# Mutating a nanobody against a DUF2867 protein

The target was a DUF2867 domain-containing protein.

Target sequence: MADPDYTDLFILPTDATSAGTPHQWARAALDDVAGRAGQFIWRVLLGLRLSSRRSPTHIAGWPIVGSGENWLVLQARSWMLTGNLVIYVDATQCALATVIRYDRRIAEPIWNTLSAKHRSLAPALLRDAWAVVHH

Starting nanobody, numbered sequentially along the chain: EVQLVESGGGLVQAGGSLRLSCAASGRRFLIVAMGWFRQAPGKERTFVARIRPFFPETYYADSVKGRFTISRDNAKNTVYLQMNSLKPEDTAIYYCAALVLRAGGKSQIYWGQGTQVTVSS

Predicted structure:
């Protein structure tokens, strides 16, 4: 992948007795917490091409393009940008990184608008996902 | 802060092999790129190899292509440099470098202390 045009990282501290798998965290954050509002942002506002079927190779419609014991990478493309979500989980934290490449110039102002909202909501997203993983 | 610790350097005869390791430790970070530079005595530090751990893209200096292989273990925040068919001109201090993303989107380059590789004839 070429150098990204946008990156961010949000971290929720956790403890070793409550650490989940990266897949559990991703499902909690993207399916359970983000829910229909997340799907609208991704599919409609960003135009990301996501799967409509549940499958073991996708989370919330996002293809899994890389994984290991404590990490997961989701990638989806739209007509204007390529979005990547990196979930990294260890004994003390769950980290979510968003990594975007603009495939067309117009993606920049659109994502600049949406990324401010994304950054404001991401801490609560992780906190609420923690509650889901531990129930 | 993030610390990078190299290991695996040493003395080896020409034609031999060595495997360098670089482990990143610390809290609240994600590595977005990691790699190796080397510095021979009296020379400038030069690029050797780089990997993007979560987007498995690798880049090599022309002088090491086909002989060196960079790889990673994301679970351990570690990269490896397998150095085969070593030549005396590979003699240098090898430095690990990592481009580290921290919370709030700020990124910074961290450097290791370096590990000596010496290739004798």
């Amino acid at each position: 992948m070429a150098d990204p045009d946008y990156t961010d990282l949000f971290i929720l501290p956790t403890d070793a007795t409550s650490a989940g798998t990266p897949h559990q965290w991703a499902r909690a954050a993207l399916d359970d917490v983000a829910g229909r509002a997340g799907q609208f942002i991704w599919r409609v506002l960003l135009g990301l091409r996501l799967s409509s079927r549940r499958s073991p190779t996708h989370i919330a419609g996002w293809p899994i393009v890389g994984s290991g014991e404590n990490w997961l990478v989701l990638q989806a493309r739209s007509w204007m940008l390529t979005g990547n979500l990196v979930i990294y989980v260890d004994a003390t934290q769950c980290a979510l990184a968003t990594v975007i490449r603009y495939d067309r110039r117009i993606a920049e102002p659109i994502w600049n608008t949406l990324s401010a909202k994304h950054r404001s909501l991401a801490p609560a997203l992780l906190r609420d996902a923690w509650a889901v993983v531990h129930h | 802060e993030v610390q990078l610790v190299e290991s695996g350097g040493g003395l080896v005869q020409a034609g031999g092999s060595l495997r360098l390791s670089c482990a990143a430790s610390g809290r609240r970070f994600l590595i977005v790129a990691m790699g190796w530079f080397r510095q021979a005595p009296g020379k400038e530090r030069t690029f050797v190899a780089r990997i993007r751990p979560f987007f498995p893209e690798t880049y090599y200096a022309d002088s090491v292509k086909g002989r060196f292989t960079i790889s990673r273990d994301n679970a351990k925040n570690t990269v490896y440099l397998q150095m085969n068919s070593l030549k005396p001109e590979d003699t240098a201090i090898y430095y690990c470098a990592a481009l580290v993303l921290r919370a709030g989107g700020k990124s910074q380059i961290y450097w290791g202390q370096g590990t000596q590789v010496t290739v004798s004839s």

All structures and binding effects described here were predicted, and none were measured.

## 1. Glu57 to Met

Glu57, in the binder's CDR2 loop, lay against target Met1 and hydrogen-bonded to its backbone. With Met here, the design was about as likely to bind, by the model, and the starting nanobody remained the parent sequence. Met57 kept the packing without the hydrogen bond, suggesting that this bond contributed little.

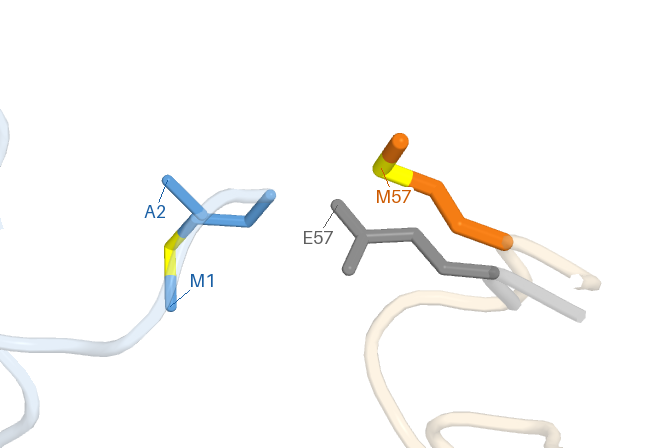
Glu57 to Met beside target Met1 and Ala2, with the old side chain gray, the new one orange and target residues blue. Only one of the repeated predictions is pictured each time, with dashes for its possible hydrogen bonds; the discussion ignores those that don't recur across predictions.

## 2. Phe54 to Glu

Phe54 in CDR2 nestled among target Trp71, Val73, Val86 and Tyr88. Glu made a far poorer predicted binder and was discarded. The model could not place the nanobody reliably, probably because a charged group had replaced a ring suited to this hydrophobic patch.

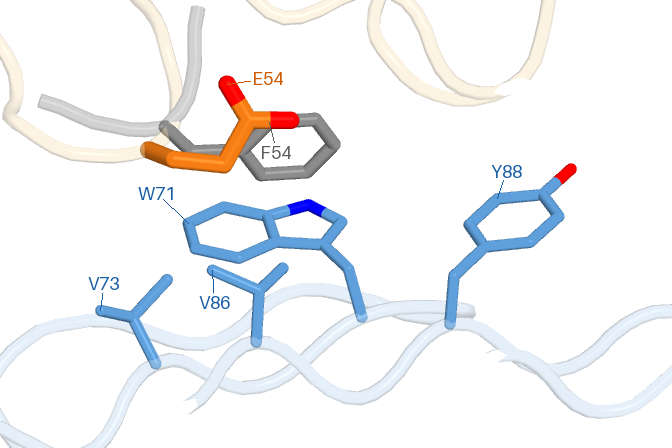
Phe54 to Glu, with target Trp71, Val73, Val86 and Tyr88.

## 3. Phe29 to Pro

Phe29 in CDR1 only grazed target Leu9, Ile11 and Gln93. The Pro design was far less likely to bind, by the model, and was dropped. No dependable complex emerged. Such faint contacts hardly explain the loss; proline may have distorted the loop or removed its internal support.

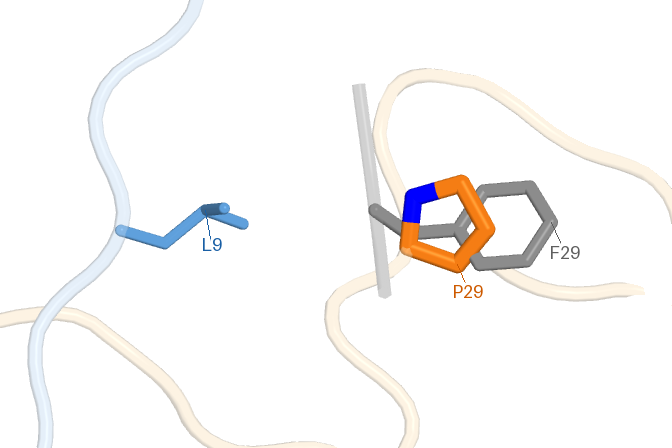
Phe29 to Pro, overlaid on the parent's pose, with target Leu9.

## 4. Phe55 to Asn

Phe55 in CDR2 rested on target Met1, Asn84 and Val99. Mutation to Asn gave a much poorer predicted binder, so Phe stayed. The docking became uncertain, plausibly because a small polar amide could not replace the ring's nonpolar surface.

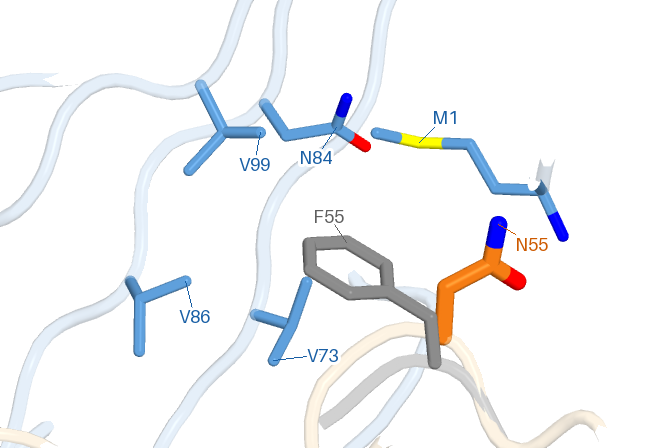
Phe55 to Asn, overlaid on the parent's pose, with target Met1, Asn84 and Val99.

## 5. Leu101 to Arg

Leu101 in CDR3 touched target Leu9. Arg left predicted binding essentially unchanged and was not adopted. It packed against target Thr7 and Leu9 and hydrogen-bonded to Thr7's side chain and backbone. Binder Arg28 meanwhile lost its backbone hydrogen bond to target Gln93, so gains and losses may have cancelled.

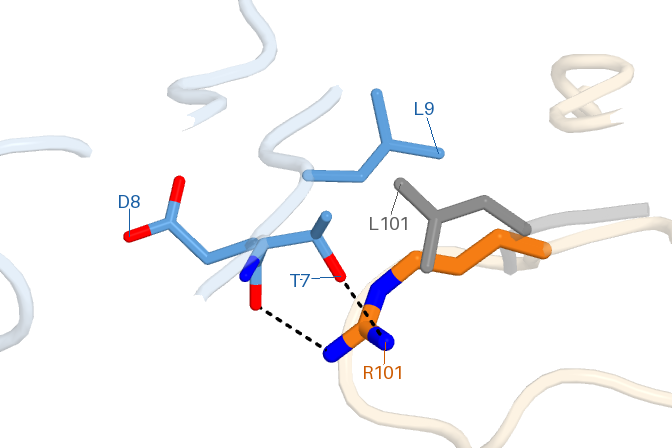
Leu101 to Arg, with target Thr7, Asp8 and Leu9.

## 6. Arg28 to Gly

Arg28 in CDR1 leaned on target Ile11 and made a backbone hydrogen bond to Gln93. The Gly design was neither a better nor a poorer predicted binder, and the parent sequence stood. Gly28 only brushed target Leu9, Ile11 and Gln93, implying that the arginine's contacts were dispensable.

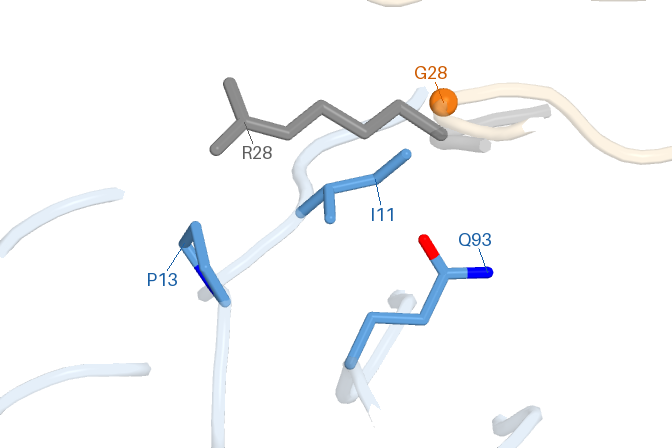
Arg28 to Gly, with target Ile11, Pro13 and Gln93.

## 7. Phe55 to Glu

Glu replaced the binder ring that covered target Met1, Asn84 and Val99. By the model, binding became far less likely, and the mutation was rejected. No convincing arrangement was found, perhaps because burying a carboxylate on this largely nonpolar surface is costly.

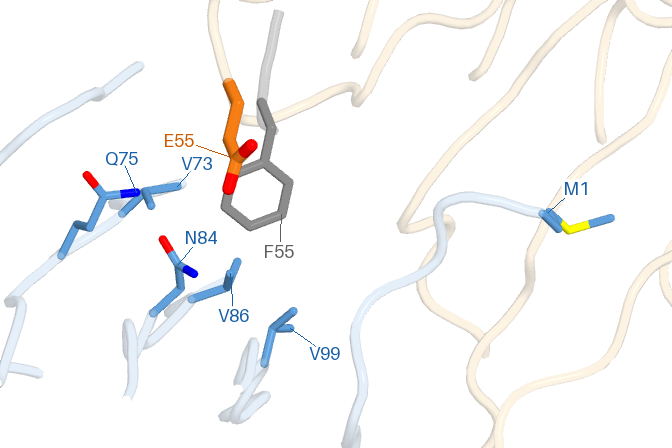
Phe55 to Glu, with target Met1, Val73, Asn84 and Val99.

## 8. Arg28 to Tyr

Binder Arg28, which contacted target Ile11 and Gln93, became Tyr. The result was a far poorer predicted binder and was set aside. Its placement was unreliable. Since Gly had been tolerated, the bulky ring was a likelier cause than the missing arginine.

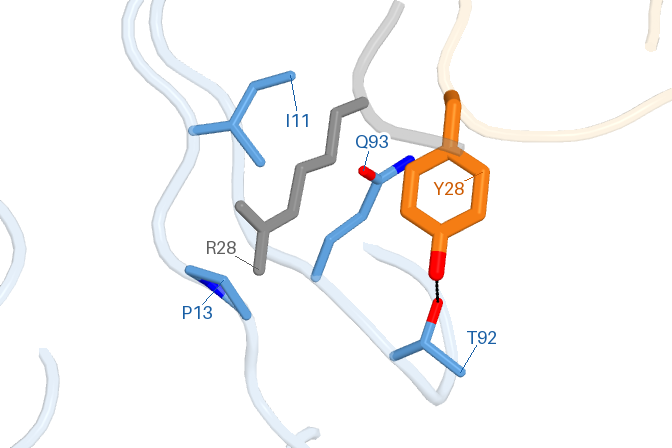
Arg28 to Tyr, with target Ile11, Pro13, Thr92 and Gln93.

## 9. Phe54 to Asn

Asn took the place of the binder ring among target Trp71, Val73, Val86 and Tyr88. This design was much less likely to bind, by the model, and Phe was retained. As with Glu, no clear binding mode appeared. Asn is neutral, so lost hydrophobic packing was probably the shared problem.

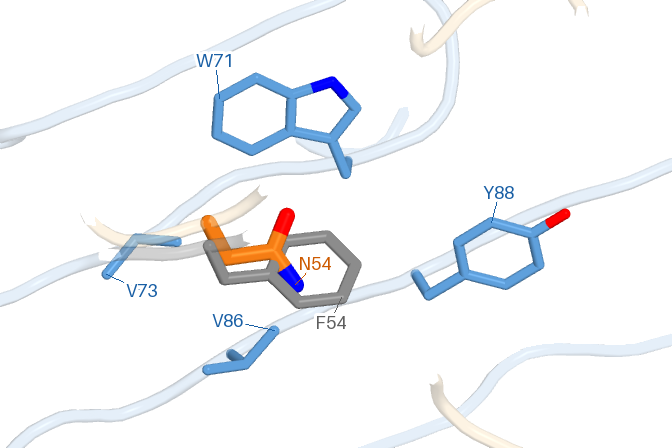
Phe54 to Asn, with target Trp71, Val73, Val86 and Tyr88.

## 10. Gly105 to Arg

Gly105 in CDR3 had no lasting contact with the target. Predicted binding held level with Arg, leaving the parent sequence as it was. Arg105 found no steady partner either, presumably because it sat away from the interface.

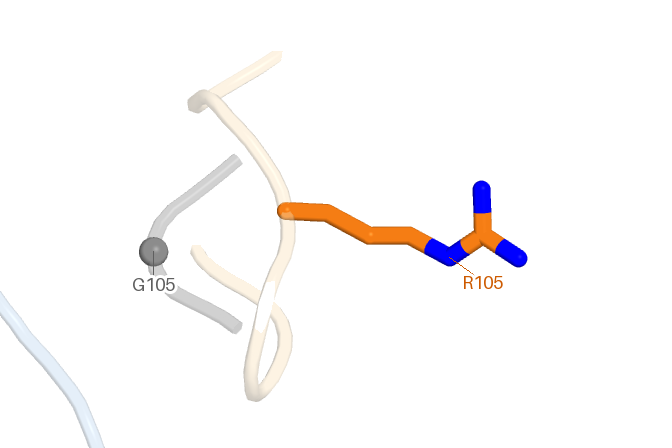
Gly105 to Arg, with the old binder overlaid on the new pose and no target residue near enough to draw.

## 11. Phe55 to Tyr

This mutation added a hydroxyl to the binder ring facing target Met1, Asn84 and Val99. It produced a far poorer predicted binder and was not kept. The model settled on no trustworthy complex. Aromatic character alone seemed insufficient: the site may lack room or a hydrogen-bond partner for the hydroxyl.

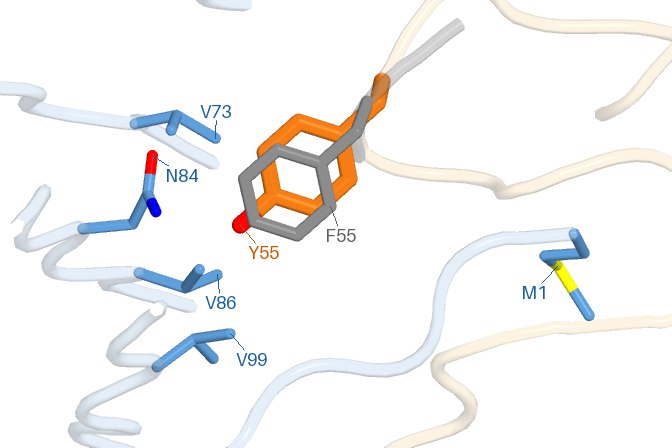
Phe55 to Tyr, with target Met1, Val73, Asn84, Val86 and Val99.

## 12. Arg28 to Asp

Asp reversed the charge of binder Arg28, beside target Ile11 and Gln93. The model rated this design less likely to bind, so Arg remained. Its position on the target was uncertain. A short carboxylate may suit the neighbourhood of Ile11 worse than having no side chain at all.

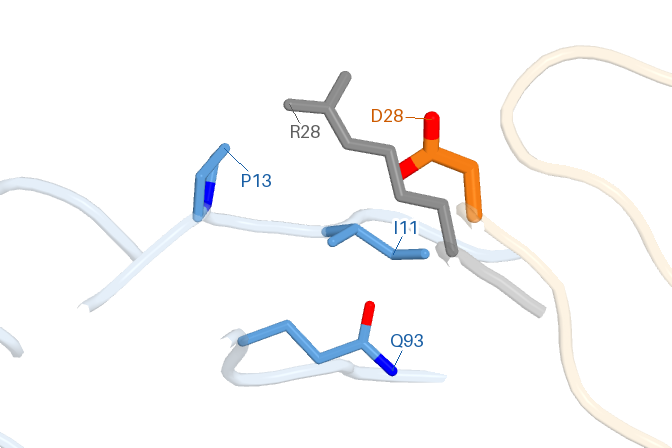
Arg28 to Asp, with target Ile11, Pro13 and Gln93.

## 13. Ala103 to Glu

Ala103 in CDR3 scarcely reached target Leu9. Glu made a better predicted binder, which became the parent sequence. Glu103 lay against target Phe10 and Ile11 and hydrogen-bonded to the Ile11 backbone. Its length probably helped, providing carbon atoms for packing while carrying the carboxylate to the strand.

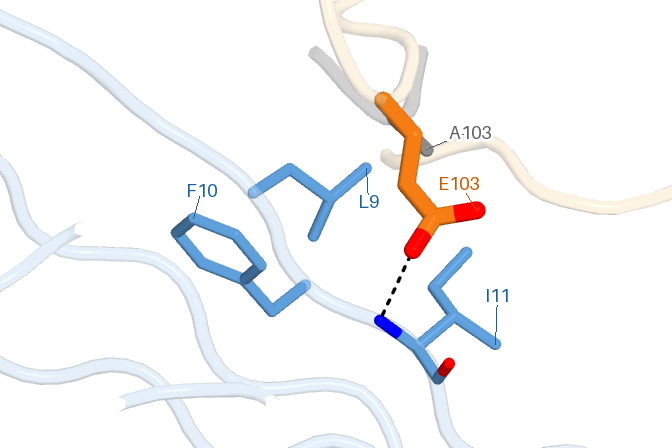
Ala103 to Glu, with target Leu9, Phe10 and Ile11.

## 14. Ser107 to Arg

Ser107 in CDR3 made no persistent target contact. With Arg, the design was more likely to bind, by the model, and the mutation joined Glu103 in the parent sequence. Arg107 only skimmed target Pro4 and Thr7, while binder Phe55 gained contact with target Val86. Attraction to the target's acidic N-terminal stretch may have helped, but the contacts left the cause unclear.

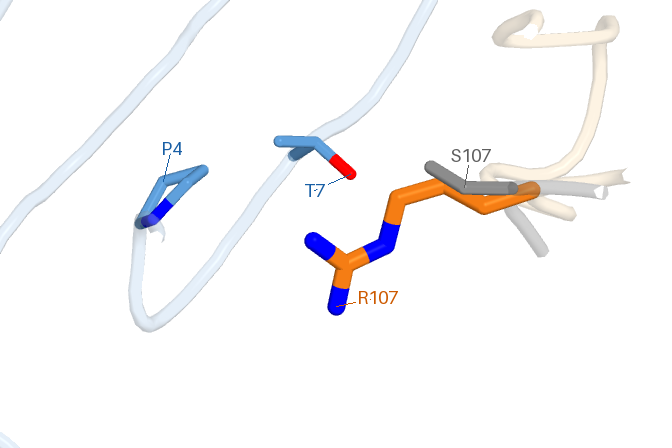
Ser107 to Arg, with target Pro4 and Thr7.

## 15. Arg52 to Glu

Arg52 in CDR2 packed and formed a salt bridge with target Asp3, and hydrogen-bonded to the Met1 backbone. The charge reversal gave a comparable predicted binder and was not carried forward. Glu52 touched target Met1 and hydrogen-bonded to the backbones of Met1 and Ala2. These bonds perhaps offset losing the salt bridge and some contacts of binder Arg28, Phe55 and Glu57.

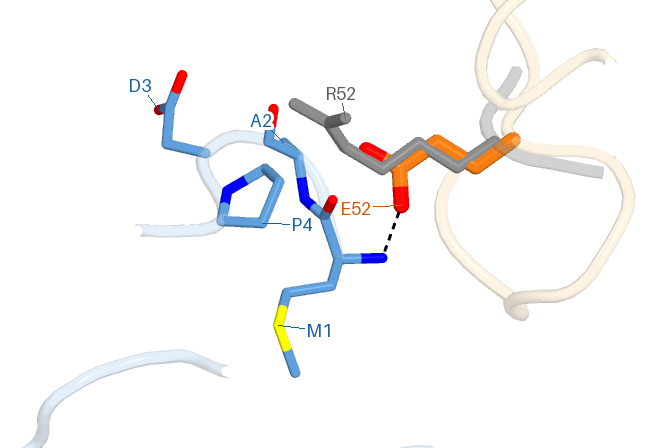
Arg52 to Glu, with target Met1, Ala2, Asp3 and Pro4.

## 16. Leu101 to Val

In the current parent sequence, binder Leu101 spanned target Thr7 and Leu9. Val made binding less likely, by the model, and Leu was kept. Val101 reached only Leu9, and binder Phe55 lost target Val86, although binder Arg107 gained a hydrogen bond to Thr7. Given that Arg had been tolerated at position 101, reach seemed to matter more than hydrophobicity alone.

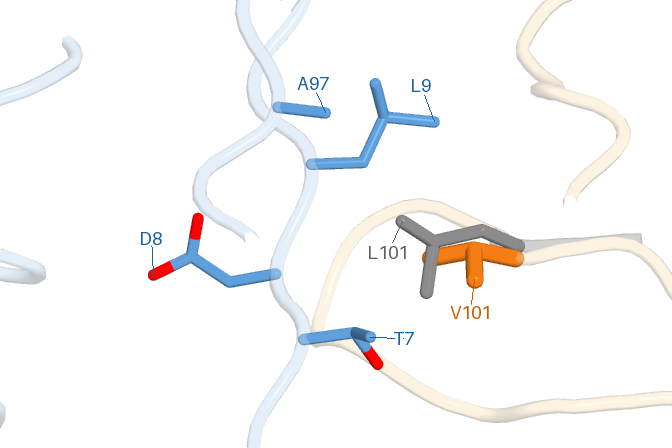
Leu101 to Val, with target Thr7, Asp8, Leu9 and Ala97.

## 17. Val32 to Leu

Val32 in CDR1 lacked any stable target contact. The Leu design was a better predicted binder and took over as the parent sequence. Leu32 lightly touched target Thr7 and Val99. Binder Arg107 now packed against Thr7 and hydrogen-bonded to it and to the target's Pro4 backbone, while binder Phe55 lost target Val86. The benefit may have been indirect, with the larger side chain helping to seat CDR3.

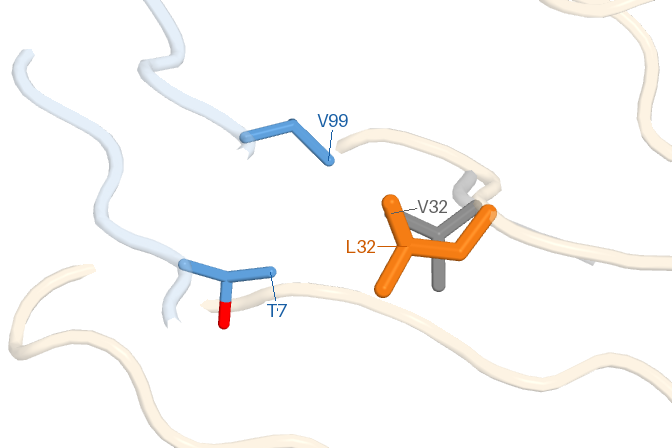
Val32 to Leu, with target Thr7 and Val99.

## 18. Arg27 to Ser

Arg27 in CDR1 made glancing contact with target Thr92. By the model, Ser left the design about equally likely to bind, and it was not adopted. Ser27 had no regular partner, and binder Arg52 and Phe55 lost contacts with target Met1, apparently at little cost.

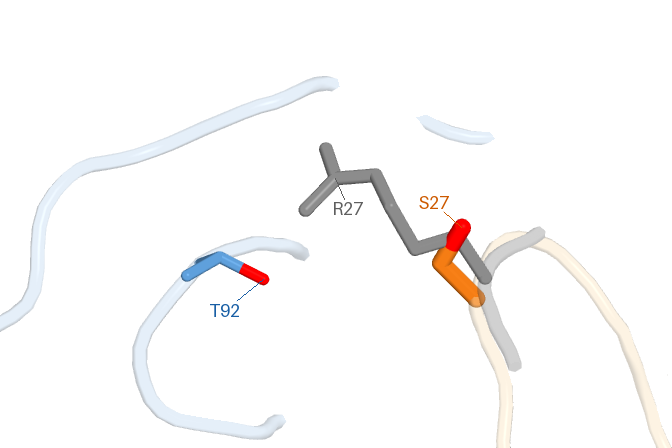
Arg27 to Ser, with target Thr92.

## The final design and what the target favored

The best design combined Ala103 to Glu, Ser107 to Arg and Val32 to Leu. It was a far better predicted binder than the starting nanobody, with a confidently modelled interface.

Final sequence: EVQLVESGGGLVQAGGSLRLSCAASGRRFLILAMGWFRQAPGKERTFVARIRPFFPETYYADSVKGRFTISRDNAKNTVYLQMNSLKPEDTAIYYCAALVLREGGKRQIYWGQGTQVTVSS

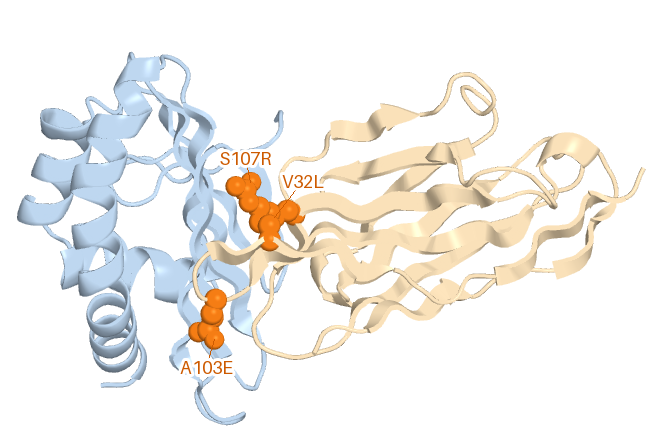
The final complex, with the target pale blue, the binder pale orange and the mutated side chains as orange spheres.

The predictions favored Phe at binder positions 54 and 55, covering the target's hydrophobic strands around Trp71, Val73, Val86, Tyr88 and Val99. Binder Leu30 and framework residues Asn74, Ala75 and Asn77 also contacted target Tyr88, but were never varied.

Along the target's N-terminal stretch, the predictions favored binder side chains with reach: Leu or Arg at 101, Glu at 103 to meet the Ile11 backbone, Arg at 107 beside Pro4 and Thr7, and Leu at 32. Binder positions 27, 52, 57 and 105 each tolerated the one mutation tried.

The predictions argued against polar or charged replacements for either central Phe, even Tyr at 55, and against Pro at 29, Tyr or Asp at 28, and the shorter Val at 101.